# Mutating an antibody Fv against a DUF4250 domain-containing protein

The target is a DUF4250 domain-containing protein from a Bacteroidales bacterium.

Target sequence: MKTKDDAYAAFERLMNEKEIFRDETLSFEDICAEAGADPEELEKRLIAELGYRGEELVSAYRRIEKVP

Starting Fv, numbered sequentially along each chain: VH: QVQLQQSGPELVKPGASVKISCKASGYTFTDYAMSWVKQRPGEGPEWIGRILPDDGFISSTGKFKDKATLTADKSSNTAYIHLSSLTSEDSAVYFCAREGDDYTLDYWGQGTTLTVSS VL: DIQMTQSPASLSASVGEAVTITCRLSENISTYIAWYQQKQGKSPQLLVYRDSILAEGVPSRFSGSGSGTQFSLKINSLQPEDFGTYYCQHTFLFTITFGGGTKLEIK

Co-folded model of the target and the binder:
């Protein structure tokens, strides 16, 4: 089980390094599972720090990073 | 030549609202996100958020979600930041900046000084 | 929270000297670092992106380096026009964060 900071960093690497958001079949919960993150805990942190719910954040990535 | 021209300085009273403009030229306005950055005197820059002019999508920090509203007008190539319920904490220089690769800010407006004074 | 610490907060150096400014992250998030120069009364200007690539028109005396959690901006052979404040930037989940800055004073 990863700590909250380890899971948060792992999620960030999946989004930015692996660009996992480009796989449109994966939900926020699917990405959290890949990161070893509890989706409920990660989402509370995303709301507090960035103002995004989990699916909103993934959707935002897909809109911001439309084409490589 | 990329240029970002901001509206002039603003002096307002607490509780008021202000709208700062940023007119873009020299590139395709809808191809790049536009960021807004706040800088208080003697402090470092603080990122407020970005707008995607093509569809109006906004991504901002939680700190600024209730303070700042970002808009863009594709017909005039102009981005706006609307700041509401102003307090002295909002006194700062506000910059628009174009987002380049990897979320870098490659071109900046000249800045708009906002002074909130009773 | 991913913390970013820029050091030193200020420094003085003579023309012709070399200086190094450091930006440290509390965790390796596989991010690119950018560096900006801000002269008093002006907007910031991009110097370096993707850790080490010089922006257009930036003199070769500037160089960026680093990986993981520690990144540096080096200025070789300081010139009078190099005084000002330098900021690093990182990105976390498309959110942009600036360092606290390094004020460079030239004697």

All structures and outcomes here are computed predictions, with no experimental check.

## VL T95E

In the VL T95E mutant, the predicted bond with the target is about as strong as in the template, here the starting Fv. Both side chains rest against target L50 from CDR-L3, so the added charge seems tolerated, though VL F94 loses a backbone hydrogen bond to target Y61. The template stays.

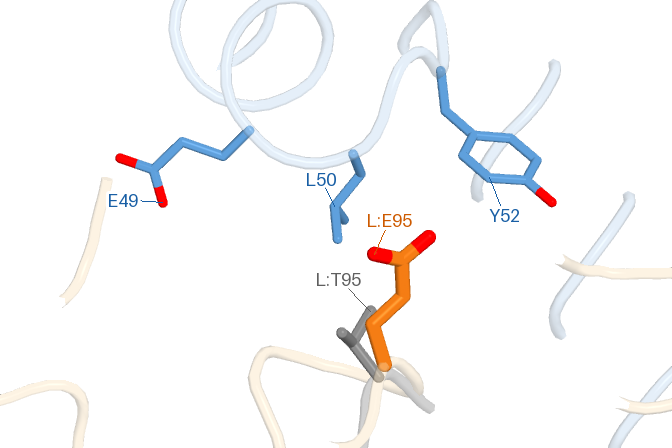
VL T95E near target E49, L50 and Y52, with the old side chain gray, the new one orange and target residues blue. Each close-up shows one of several predicted models, with close polar atoms joined by dashes; some don't hold up in repeat predictions, and the text doesn't count them.

## VL F92L

The model estimates that VL F92L hardly changes binding. In CDR-L3, phenylalanine touches target Y8 and E12, while leucine touches Y8 and L50. New polar contacts elsewhere bring no net gain. An aromatic ring appears dispensable here, and the template is unchanged.

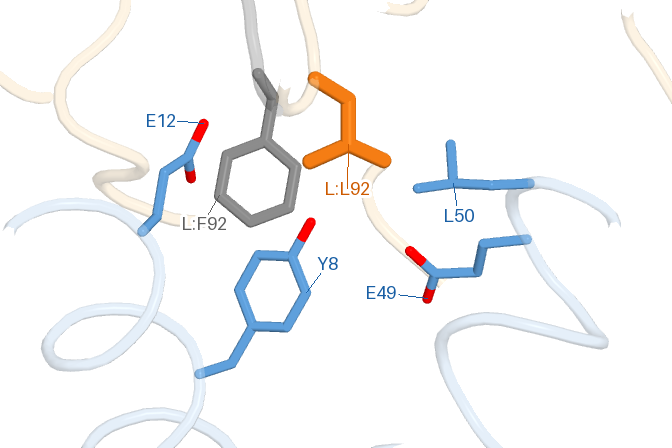
VL F92L with target Y8, E12, E49 and L50.

## VL T91N

Carrying VL T91N, the Fv is predicted to bind more strongly than the template. Old and new residues only graze target E12 and N16. Nearby in CDR-L3, VL L93 gains contact with target Y8 and a backbone hydrogen bond to N16, while VL F92 leaves target E12. The benefit may come indirectly, from how the loop sits. This mutant becomes the template.

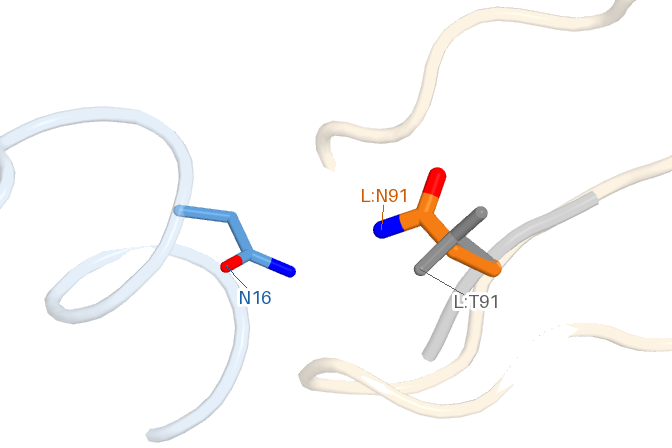
VL T91N beside target N16.

## VL L93H

According to the structural model, VL L93H sharply decreases binding. This CDR-L3 leucine nestles among target Y8, F11, E12, M15, L50, L57 and Y61. With histidine, the model cannot place the Fv reliably. A rigid, polar ring probably suits this largely hydrophobic pocket poorly, and leucine stays.

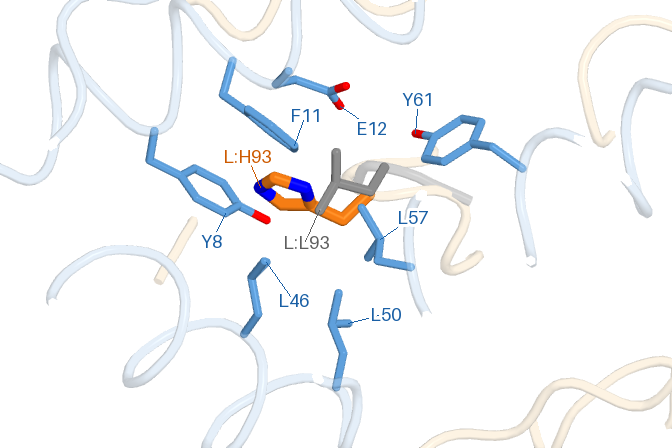
VL L93H overlaid on the template's pose, with target Y8, F11, E12, L46, L50, L57 and Y61.

## VL E27Y

For VL E27Y, predicted affinity is similar to the template's. The CDR-L1 glutamate lies against target D5, a like charge, and tyrosine replaces that pairing with a hydrogen bond. Other contacts form too, but VL L93 loses touch with target Y8 and L50, which may offset the gains. The mutation is not kept.

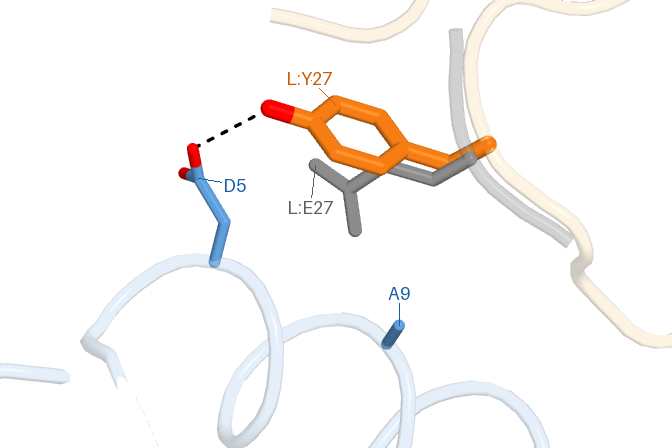
VL E27Y with target D5 and A9.

## VH F57Q

In silico, the affinity of VH F57Q falls far below the template's. The CDR-H2 phenylalanine covers target A60, R63 and I64, whereas the glutamine mutant has no dependable docking position. A flexible amide probably cannot replace a broad nonpolar face on this helix. Phenylalanine stays.

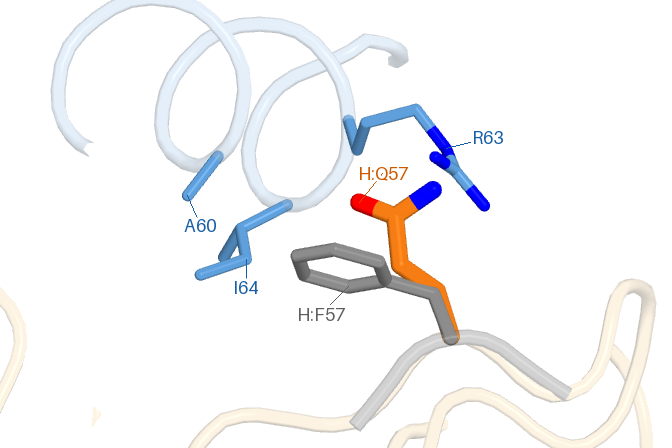
VH F57Q overlaid on the template's pose, with target A60, R63 and I64.

## VH D55T

With VH D55T, the modelled bond with the target is much weaker than in the template. Aspartate forms a salt bridge from CDR-H2 to target R63, and with threonine the complex's arrangement becomes uncertain. Losing the negative charge beside a basic patch is a plausible cause, as is altered loop shape. The template stands.

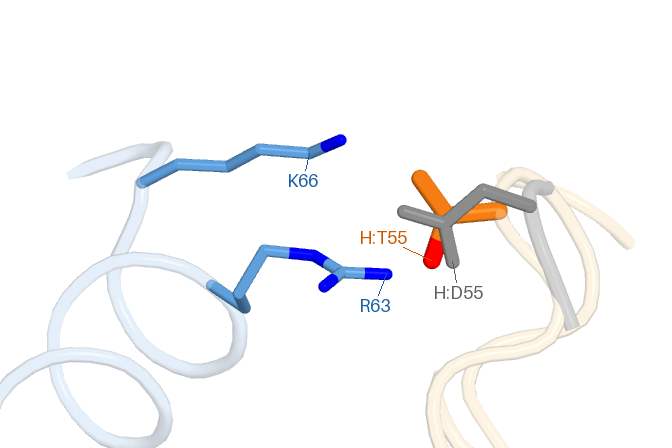
VH D55T overlaid on the template's pose, with target R63 and K66.

## VL F94L

The model estimates that VL F94L boosts binding. In CDR-L3, phenylalanine contacts target Y52, L57, A60, Y61 and I64, with a backbone hydrogen bond to Y61. Leucine keeps only the packing against L57, A60 and Y61.

Contacts shift elsewhere in both directions, with VH Y103 gaining target I64 as VH F57 loses it, and VL S30 gaining a backbone hydrogen bond to target E12. The smaller side chain may let the Fv settle more comfortably. The mutation joins VL T91N in the template.

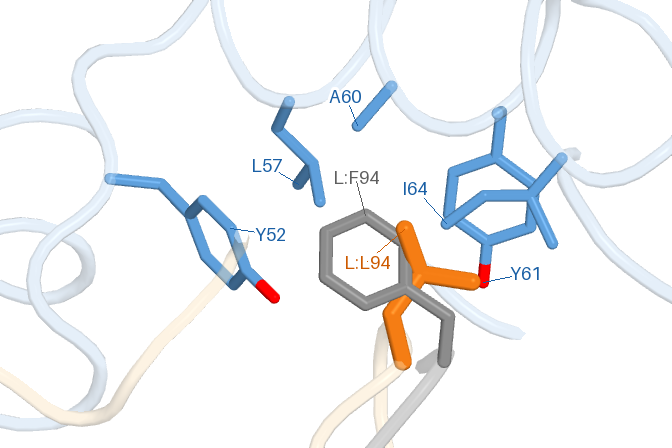
VL F94L among target Y52, L57, A60, Y61 and I64.

## VL L93I

Carrying VL L93I, the Fv is expected to be a far weaker binder than the template. Isoleucine retains target Y8, E12, L50 and L57 and adds L46, but loses F11 and Y61. It is as large and hydrophobic as leucine, so shape is the likely problem, since it branches closer to the backbone. Leucine is retained.

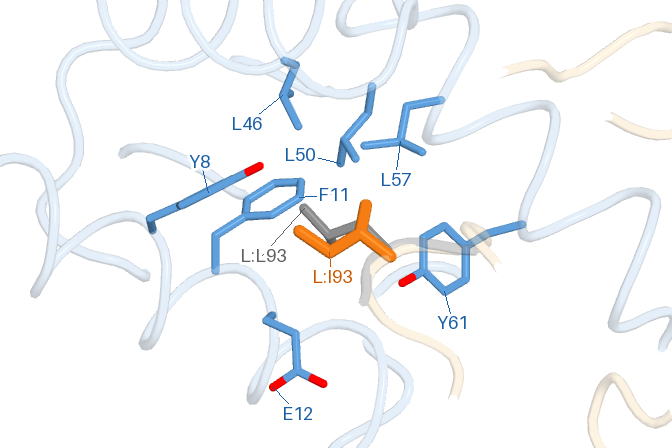
VL L93I among target Y8, F11, E12, L46, L50, L57 and Y61.

## VL L94I

According to the model, VL L94I decreases binding. Isoleucine keeps target L57 and Y61, gives up A60 and reaches Y52 and I64. Phenylalanine also reached those two and also fared worse than leucine, suggesting that fit matters more here than touching extra residues. The template is unchanged.

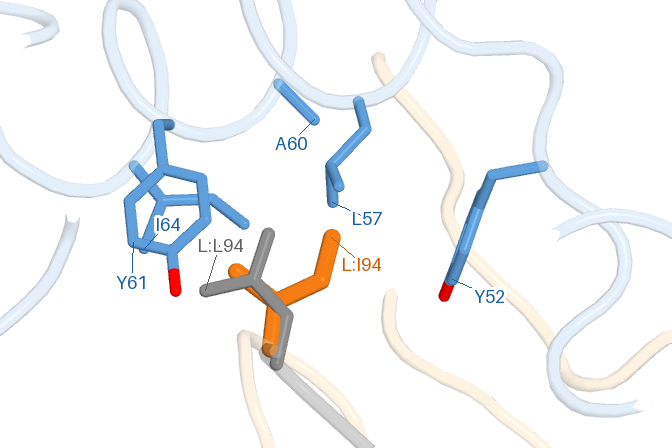
VL L94I with target Y52, L57, A60, Y61 and I64.

## VH L52E

For VH L52E, computed affinity is lower than the template's. The CDR-H2 leucine lies against target R63 and I64. Glutamate keeps only I64 and forms no salt bridge with the arginine, so it probably puts a charge where nonpolar packing serves better. The mutation is dropped.

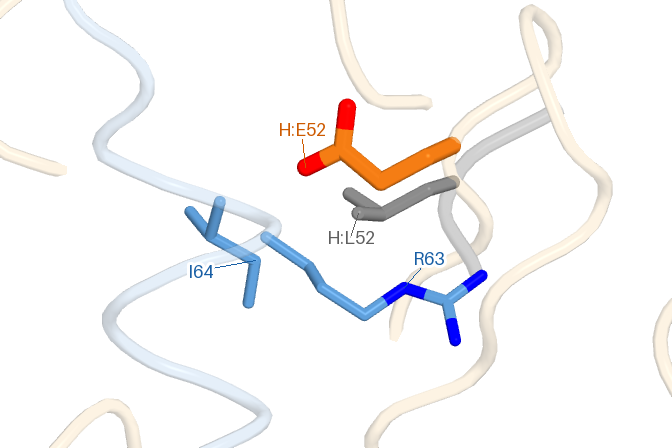
VH L52E beside target R63 and I64.

## VL S30K

In silico, the affinity of VL S30K declines relative to the template. The CDR-L1 serine hydrogen-bonds to target E12 through both backbone and side chain, and touches E17. Lysine keeps only the E17 contact, with no salt bridge, and VL N28 loses a backbone hydrogen bond to target R13. A short hydroxyl seems to suit these glutamates better than a long cation. Serine stays.

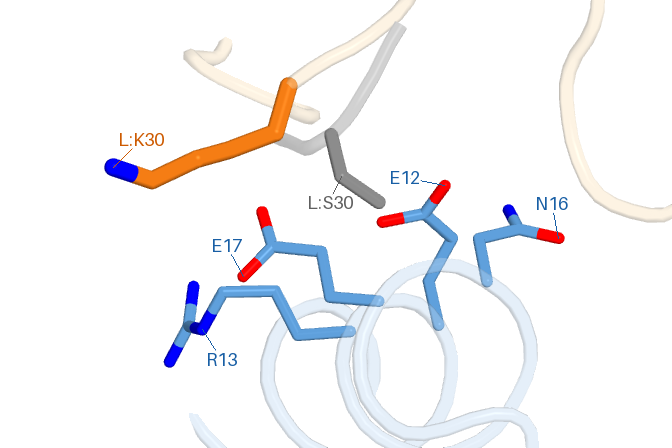
VL S30K with target E12, R13, N16 and E17.

## VL L93V

In the VL L93V mutant, the predicted bond with the target is far weaker than in the template. Valine retains target E12, L50 and L57 but misses Y8, F11 and Y61. Shorter than leucine and branched like isoleucine, it probably leaves the pocket underfilled. It is not carried forward.

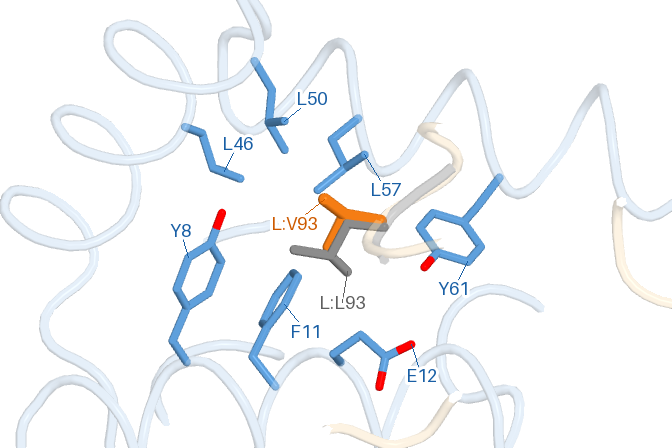
VL L93V among target Y8, F11, E12, L46, L50, L57 and Y61.

## VL F92H

The model estimates that VL F92H strengthens binding. Histidine keeps phenylalanine's current packing on target Y8 and L50, lets go of E12 and adds a hydrogen bond to Y8. Elsewhere, VL E27 gains a salt bridge with target R45 and VL D1 meets target E49, while the VL N28 bond to target R13 and the VL L93 contact with target F11 disappear.

Leucine offered packing alone here and made little difference on an earlier template, so the new polar contacts plausibly explain the gain. This mutant becomes the template.

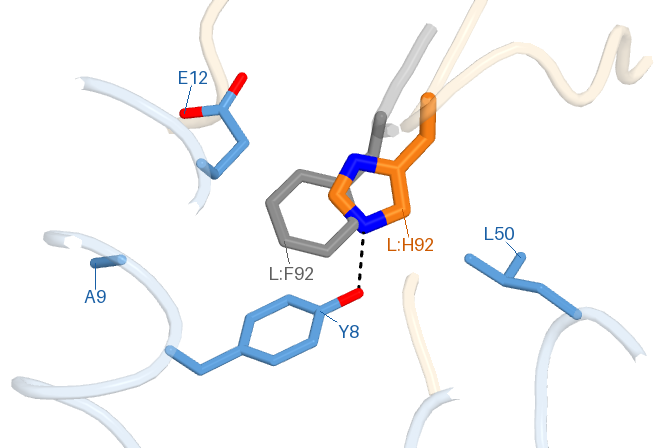
VL F92H with target Y8, A9, E12 and L50.

## VL E27Q

Carrying VL E27Q, the Fv is predicted to bind more weakly than the template. Glutamine is nearly glutamate's shape but only brushes target R45, without the salt bridge. The charge apparently matters now that it has a partner, whereas tyrosine replaced it harmlessly when it faced target D5. Glutamate stays.

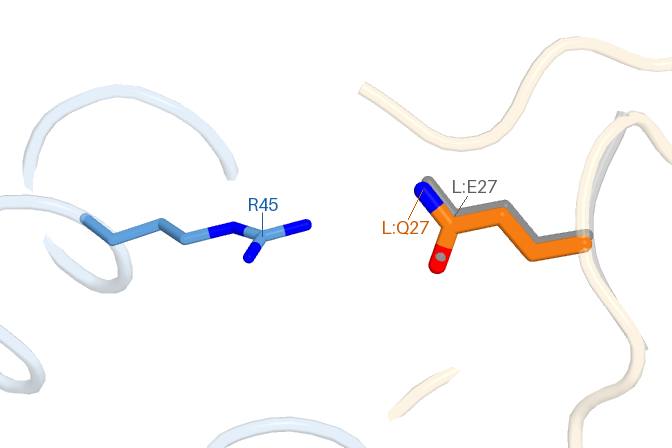
VL E27Q beside target R45.

## VL T95V

According to the structural model, VL T95V leaves binding essentially unaffected. Valine keeps threonine's contact with target L50 and adds Y52, while VH F57 regains target I64. As with glutamate, the position seems permissive, and threonine is kept.

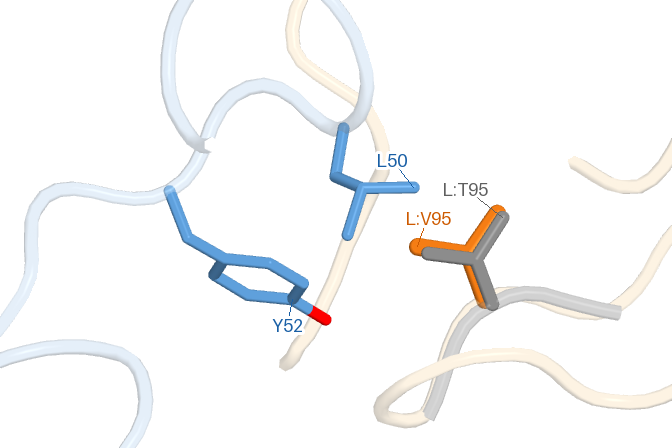
VL T95V with target L50 and Y52.

## VL T91N+F92H+F94L

The best design carries VL T91N+F92H+F94L, all in CDR-L3. It is predicted to bind far better than the starting Fv, and its interface is modelled with confidence.

Final sequence: VH: QVQLQQSGPELVKPGASVKISCKASGYTFTDYAMSWVKQRPGEGPEWIGRILPDDGFISSTGKFKDKATLTADKSSNTAYIHLSSLTSEDSAVYFCAREGDDYTLDYWGQGTTLTVSS VL: DIQMTQSPASLSASVGEAVTITCRLSENISTYIAWYQQKQGKSPQLLVYRDSILAEGVPSRFSGSGSGTQFSLKINSLQPEDFGTYYCQHNHLLTITFGGGTKLEIK

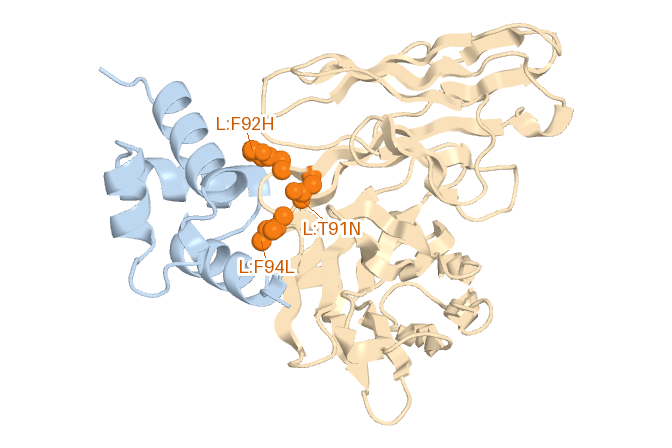
The final complex, with the target pale blue, the Fv pale orange and the side chains of VL T91N+F92H+F94L as orange spheres.

## What this target wants

The predictions favor a CDR-L3 shaped to the target's hydrophobic surface. VL 93 is best as leucine, against target Y8, L50, L57 and Y61, with histidine, isoleucine and valine all very costly. VL 94 prefers leucine to phenylalanine or isoleucine against target L57, A60 and Y61. VL 92 benefits from a ring that can hydrogen-bond to target Y8, and asparagine at VL 91 seems to help indirectly. VL 95 accepts threonine, glutamate or valine.

In CDR-H2, the predictions favor nonpolar VH L52 and F57 over the target's A60 to I64 stretch. They also favor keeping VH D55, although its salt bridge to target R63 is not seen in the final model. In CDR-L1, they favor a small hydrogen-bonding residue at VL 30 for target E12 and an acid at VL 27 for target R45. Untested supporting contacts link VH D54, S59, K65 and Y103 to target K66, Y52, E56 and E65, respectively.

The modelled outcomes argue against polar replacements at the main hydrophobic contacts, branching near the backbone at VL 93 and 94, and adding a charge merely because an opposite one lies nearby.